# Side-chain swaps in a minibinder for an HPF/RaiA family protein

The target is an HPF/RaiA family ribosome-associated protein from Betaproteobacteria.

Target sequence: MRVQIQVIGLPGSSKLRRFAAQKLDVALSCFSDGIEAASVRLRDINGADRGGVDKLCRVALTLKGNSVVVIEELGSNILLAIERAVDRLRQRVSRQLSRSPA

Starting binder: SEEEEYEEAIEELRELLERVRRAIESPPGMSDEEIDAYSERFEEIANAQVKAPLEVYQRIDAIVDRGFDALFLYFVRKRRAAQ

Computed backbone of the complex, before any changes:
């Protein structure tokens, strides 16, 4: 599974990339045969630290069979947004692969 | 001025997006390394402008989003064609 990660407007981009990659791997490794690629976008939607609920985690998965799953989480803490997005993604993928077994 | 810098960044992003679109349409396309390089360039330009006024930042984000989408979908198309 190829994972592309982009980080915009957030400090510690190297640590965020590693954190997101690890969370995805833990959550999705058991479904890896059904996943073609993942795109993760981590950003502050208001730009440099304007405060509030503005940390966005968007994850898009391309599944075999041309299906695409997109999850977005918005919060004040990017690490929590990542964790919530990955958990919802795992649940969606699990359901979708159970509903349409190859 | 700051406004000139923002418009230069937006124009650079538009040109980058057009280069990506041309590369997608023209043989031999893009290697994985070229896809990564384009993605890094979008990210780099956007991060230089994170303190821009919100309206400007949102304009930048919209172009960058289109670039990331185009590169990702192209990567998926390449993998499927390589079967």
């Amino acid at each position: 599974m190829r994972v592309q990660i982009q980080v915009i407007g957030l400090p510690g981009s190297s640590k965020l990339r590693r954190f997101a990659a690890q969370k995805l791997d833990v959550a999705l490794s058991c479904f890896s045969d059904g996943i073609e690629a993942a795109s993760v976008r981590l950003r502050d939607i208001n730009g440099a630290d304007r405060g509030g609920v503005d940390k966005l985690c968007r994850v898009a998965l391309t599944l075999k069979g041309n299906s695409v799953v997109v999850i977005e989480e918005l919060g004040s803490n990017i690490l929590l947004a990542i964790e919530r997005a990955v958990d919802r993604l795992r649940q969606r993928v699990s359901r979708q692969l159970s509903r349409s077994p190859a | 001025s700051e406004e000139e810098e923002y418009e230069e960044a937006i124009e650079e992003l538009r040109e980058l997006l057009e280069r990506v679109r041309r590369a997608i349409e023209s043989p031999p396309g893009m290697s994985d390394e070229e896809i990564d390089a384009y993605s890094e360039r979008f990210e780099e330009i956007a991060n230089a402008q994170v303190k821009a006024p919100l309206e400007v930042y949102q304009r930048i984000d919209a172009i960058v989003d289109r670039g990331f989408d185009a590169l990702f979908l192209y990567f998926v198309r390449k993998r499927r064609a390589a079967q």

All structures and binding effects here are predicted rather than measured, and may be mistaken.

## L54M

Following L54M, the binder is predicted to hold the target less tightly than the starting design does. Binder Leu54, in helix 3, rests against target Asn46. The mutant has no reliable pose, but flexible methionine may fit there less well than branched leucine. Leu54 stays.

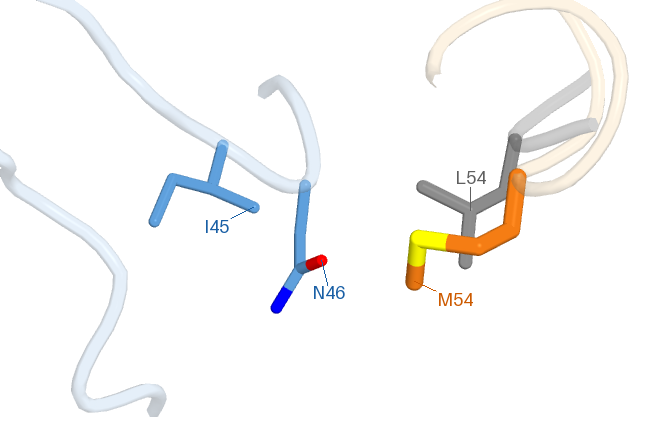
L54M beside target Ile45 and Asn46, with the old side chain gray, the new one orange and target residues blue. Dashes in these pictures mark polar contacts in a single prediction; some don't hold up in repeat predictions, and the text doesn't count them.

## E43W

E43W likely makes a looser binder than the starting design. In helix 2, binder Glu43 touches target Gln6, hydrogen-bonds to the Val7 backbone and forms a salt bridge with Arg17. Bulky, uncharged tryptophan probably cannot fill those roles, though its placement is uncertain. The swap is dropped.

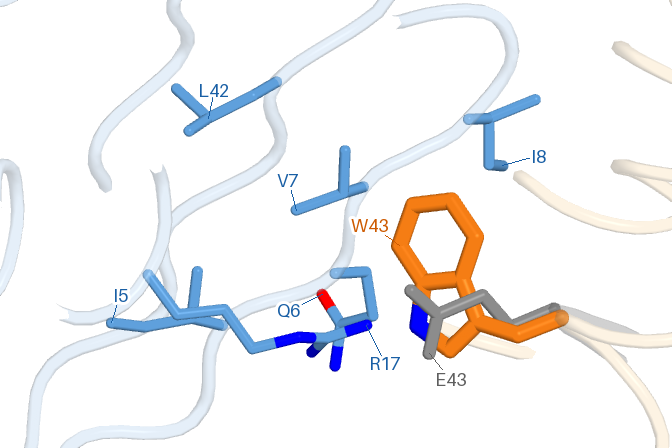
E43W laid onto the earlier pose, near target Gln6, Val7 and Arg17.

## N47D/F68N/R79K

Per the model, N47D/F68N/R79K probably lowers affinity. Binder Asn47 and Arg79 hydrogen-bond to the target's backbone, while Phe68 covers target Gln6, Ile8 and Arg41. Losing that aromatic cover could matter, but the swaps come together and yield no trustworthy pose. None is kept.

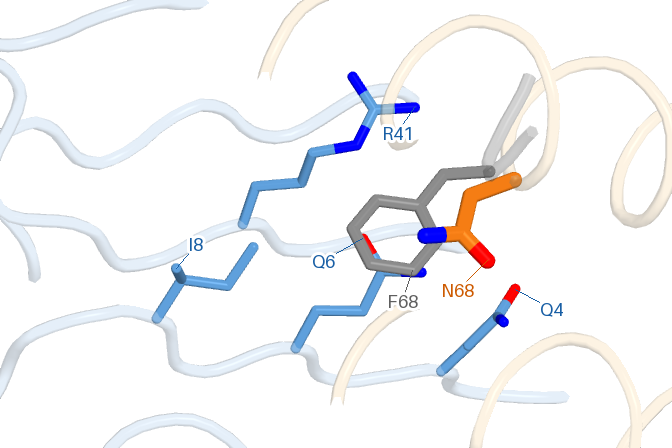
F68N among target Gln6, Ile8 and Arg41.

## N47Y

The N47Y mutant is a stronger predicted binder than the starting design. In helix 2, binder Asn47 hydrogen-bonds to the backbone of target Val7 and Gly9; tyrosine instead lies against Gly9. Binder Val50 gains contact with target Gly47, but other contacts fade, so the gain has no clear explanation. This becomes the best design so far.

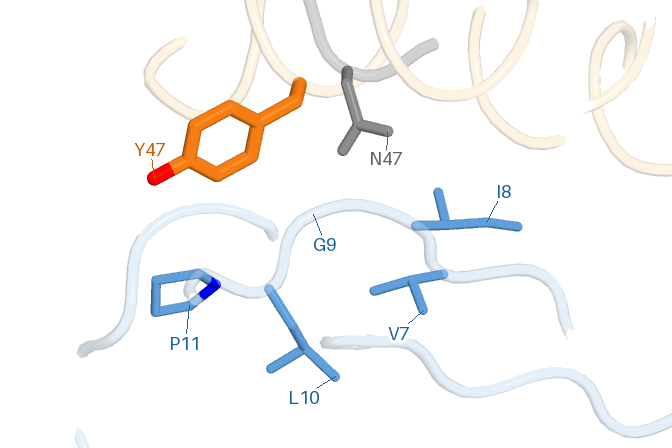
N47Y alongside target Val7 through Pro11.

## D32G/V50E/L54V

D32G/V50E/L54V, placed in the best design so far, shifts predicted binding very unfavorably. Glycine cannot keep binder Asp32's salt bridge to target Arg2. Glutamate adds charge where binder Val50 meets target Gly9 and Gly47, and valine shortens the side chain facing target Asn46. Any could contribute, and the rejected mutant has no dependable pose.

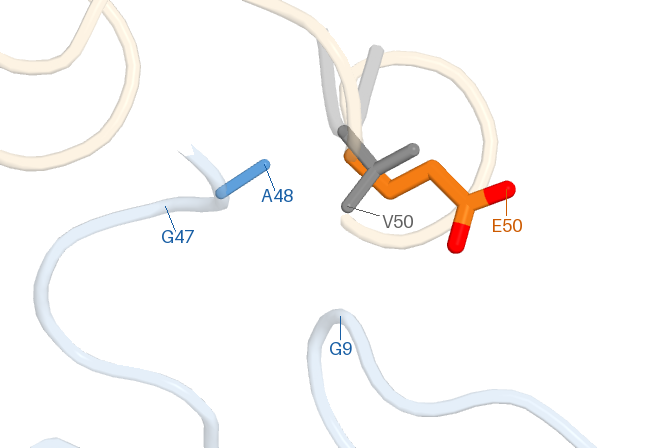
V50E near target Gly9, Gly47 and Ala48.

## S39N

Following S39N, the binder is expected to bind far less tightly than the best design so far. Binder Ser39, in helix 2, hydrogen-bonds to target Gln6. The larger asparagine may be hard to accommodate in this particular design, although no reliable pose confirms that. Serine stays.

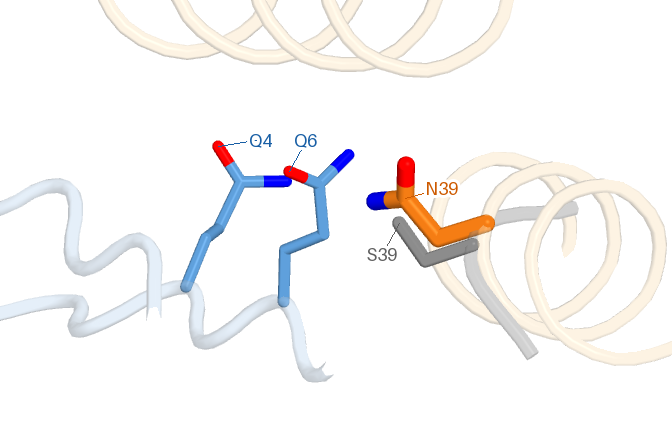
S39N beside target Gln4 and Gln6.

## R79D

R79D likely makes a tighter binder than the best design so far. In helix 3, binder Arg79 touches target Arg2 and hydrogen-bonds to the Glu36 backbone. Aspartate keeps only the Arg2 contact, where a negative charge plausibly suits better than a positive one. Target Arg2 also gains a backbone hydrogen bond with binder Phe75 and loses its salt bridge to binder Asp36. R79D is carried forward with N47Y.

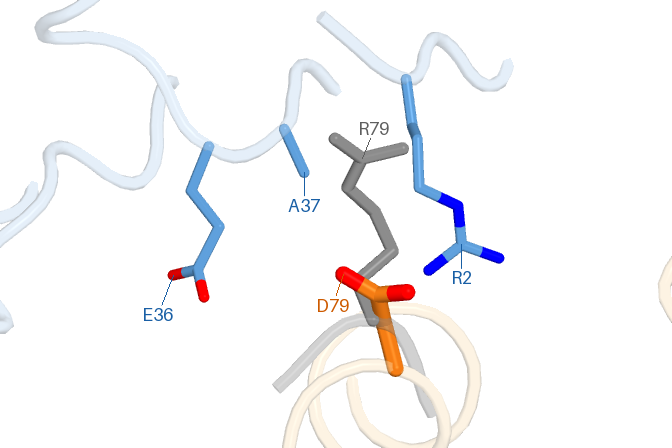
R79D with target Arg2, Glu36 and Ala37.

## S39N on N47Y/R79D

Per the model, S39N probably lowers affinity sharply in this background. It again replaces the binder hydroxyl that bonds to target Gln6, and again the complex cannot be placed with confidence. The swap is dropped.

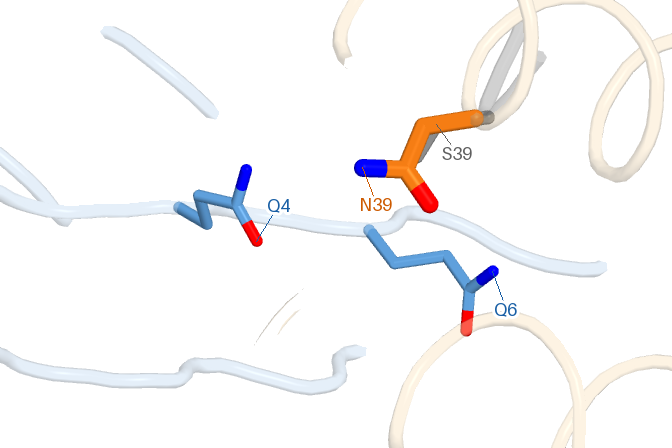
S39N near target Gln4 and Gln6.

## D32Y/V76K/D79Y

The D32Y/V76K/D79Y mutant is a much weaker predicted binder than the best design so far. Binder Asp32 and Asp79 both meet target Arg2, while Val76 only grazes target Glu36, Ala37 and Thr62. Removing negative charge around the arginine is a possible cause, though the pose is unresolved and no swap is isolated. None is kept.

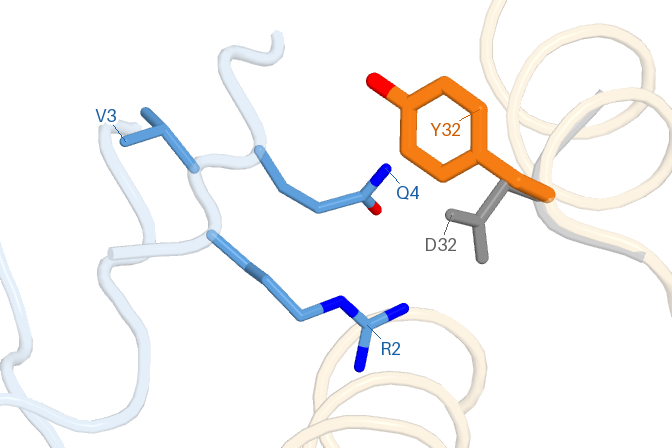
D32Y laid onto the earlier pose, beside target Arg2, Val3 and Gln4.

## V50T

V50T, placed in the best design so far, unfavorably shifts computed binding. In the binder's loop, threonine preserves valine's contacts with target Gly9 and Ala48, including the backbone hydrogen bond to Ala48. Contact with target Gly47 disappears, however, as does binder Phe75's bond to target Arg2, which may explain the decline. The mutant is set aside.

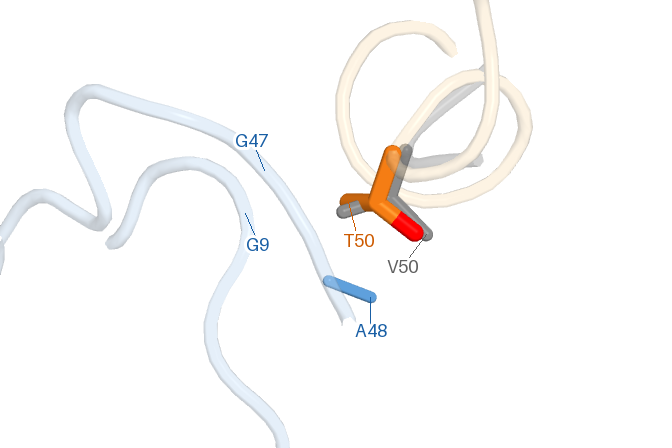
V50T among target Gly9, Gly47 and Ala48.

## F72I

Following F72I, the binder is predicted to bind far less tightly. Binder Phe72, in helix 3, spreads across target strand residues Gln4, Ala37, Ala38 and Ser39. Smaller, branched isoleucine presumably covers this surface less well than a flat ring, though no convincing pose emerges. Phe72 stays.

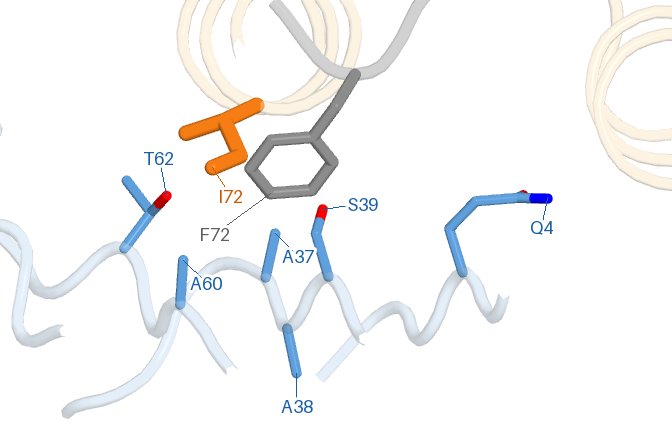
F72I with target Gln4, Ala37, Ala38, Ser39 and Thr62.

## Y57L/D65E/F75W

Y57L/D65E/F75W likely makes a much looser binder than the best design so far. Binder Tyr57 bonds to target Asp44's backbone and lines the following loop. Binder Asp65 pairs with target Arg41 and Arg43, and binder Phe75 lies along target Arg2 through Gln4. The lost hydroxyl or added bulk could disturb helix 3's fit, but the geometry is uncertain. All three are dropped.

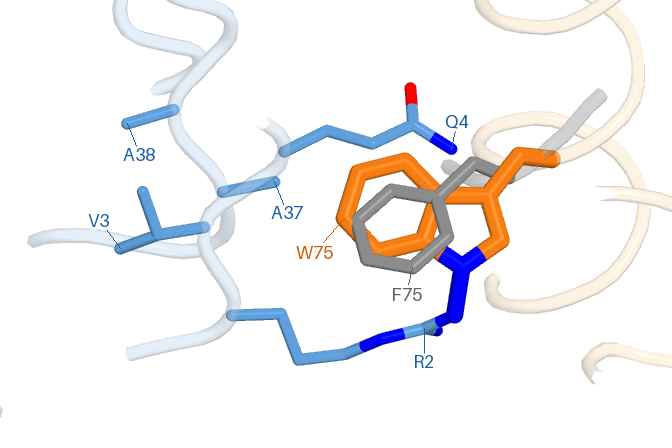
F75W near target Arg2, Val3 and Gln4.

## Y47N/V50T/D61T

Per the model, Y47N/V50T/D61T probably boosts affinity greatly. Binder position 47 trades tyrosine's contacts with target Gly9 through Pro11 for asparagine's original bonds to the Val7 and Gly9 backbone. Binder Thr50 retains the backbone bond to target Ala48, while Thr61 only brushes target Arg43, giving up a salt bridge.

Elsewhere, target Ile8 gains binder Ala46 and Tyr57 as partners but loses Val64, and binder Phe75's bond to target Arg2 goes. Since N47Y helps alone and V50T hurts alone, these swaps may depend on one another; D61T is never tested separately. This mutant, retaining Asp79, becomes the best design so far.

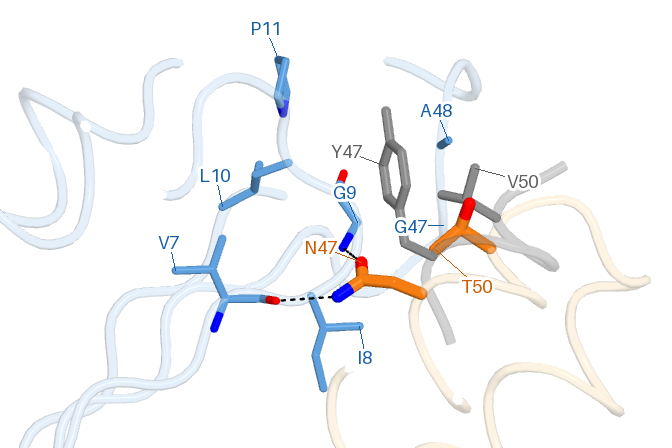
V50T and Y47N with target Val7 through Pro11, Gly47 and Ala48.

## S39N on V50T/D61T/R79D

The S39N mutant is about level with the best design so far in predicted binding. Binder Asn39 hydrogen-bonds to target Gln4 in place of Gln6, which may compensate. A swap's cost thus appears to depend on the surrounding sequence. With no clear gain, Ser39 stays.

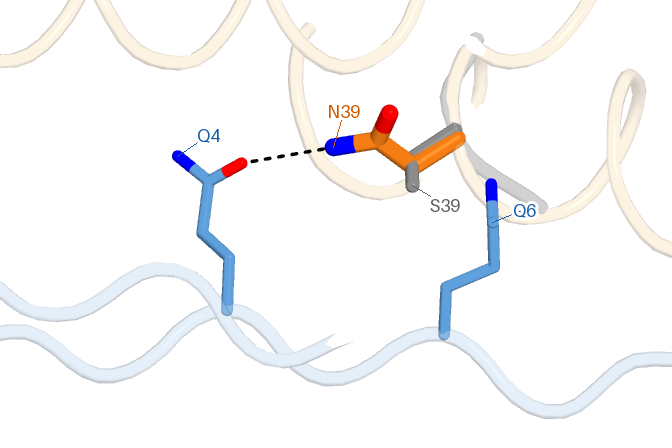
S39N with target Gln4 and Gln6.

## N47V

N47V, placed in the best design so far, shifts modelled binding sharply for the worse. Valine touches target Gly9, but its side chain cannot hydrogen-bond, and binder Ala46 and Tyr57 lose target Ile8. It seemingly offers neither asparagine's polar grip nor tyrosine's broad surface. Asn47 stays.

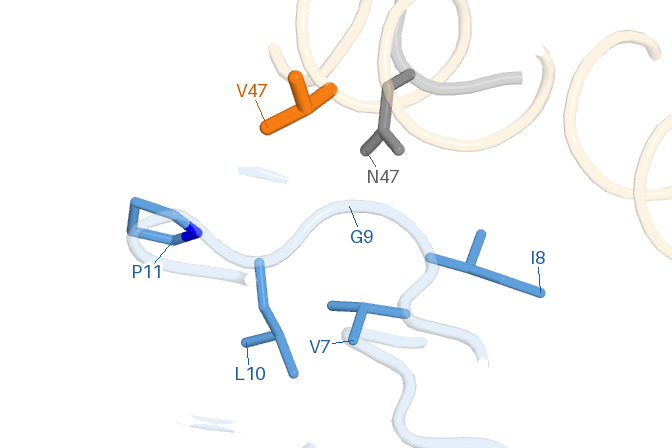
N47V alongside target Val7 through Pro11.

## D65A/V76I/R80P

Following D65A/V76I/R80P, the binder is expected to bind far less tightly. Binder Ala65 forfeits the salt bridges to target Arg41 and Arg43, while position 76 remains marginal. Binder Pro80 loses arginine's salt bridge to target Glu36 and hydrogen bond to Asn66, and may also distort helix 3. These effects cannot be separated, and none of the swaps is kept.

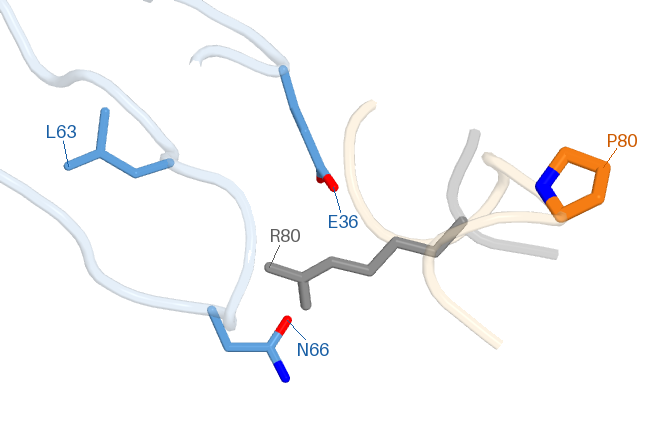
R80P near target Glu36, Leu63 and Asn66.

## E43V/A46F/F72S

E43V/A46F/F72S likely makes a far looser binder than the best design so far. Binder Val43 loses the bonds to target Val7 and Arg17, while Phe46 reaches target Gly9 as well as Ile8. Binder Ser72 exchanges aromatic packing for hydrogen bonds to target Gln6 and Ser39, and binder Thr50 loses its bond to target Ala48. The new contacts apparently fail to repay the losses, and the mutant is dropped.

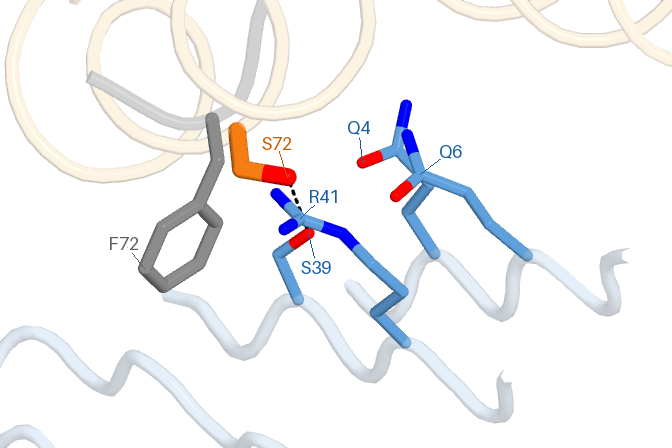
F72S near target Gln6 and Ser39, with the old binder laid onto the new pose.

## What the target wants from a binder

The best design overall carries V50T/D61T/R79D and is predicted to bind far better than the start, with a confidently modelled interface.

Final binder: SEEEEYEEAIEELRELLERVRRAIESPPGMSDEEIDAYSERFEEIANAQTKAPLEVYQRITAIVDRGFDALFLYFVRKDRAAQ

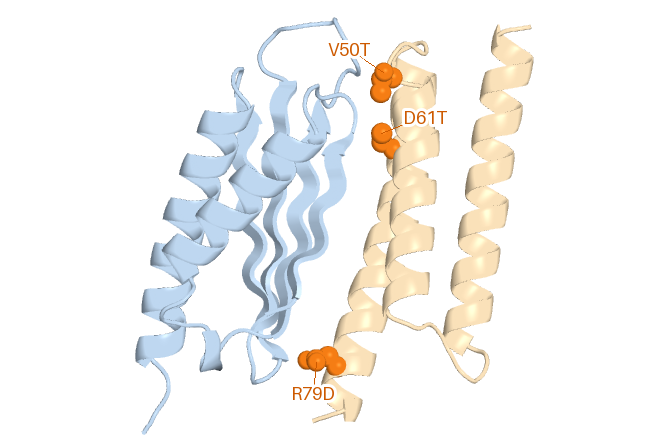
The final complex, with the target pale blue, the binder pale orange and side chains that differ from the start as orange spheres.

On binder helix 2, the predictions favor polar side chains: Asp32 for target Arg2, Ser39 for target Gln6, Glu43 for target Val7 and Arg17, and Asn47 for the target backbone, though tyrosine also serves there in some backgrounds. In the binder's loop, valine or threonine at 50 holds a backbone bond to target Ala48.

On helix 3, they favor Leu54 and Tyr57 against the target loop around Asn46, and the rings of Phe68, Phe72 and Phe75 across the target's strands. Complementary charges surround these: binder Asp65, Asp69 and Asp79 face target arginines, and binder Arg80 faces target Glu36. The salt bridge from binder position 61 appears dispensable, at least in combination.

The predictions argue against methionine at binder position 54, tryptophan at 43, valine at 47, a smaller side chain at 72, and combinations that remove the acids at 32 or 65. Swaps at 39, 47 and 50 are best judged afresh whenever the surrounding sequence changes.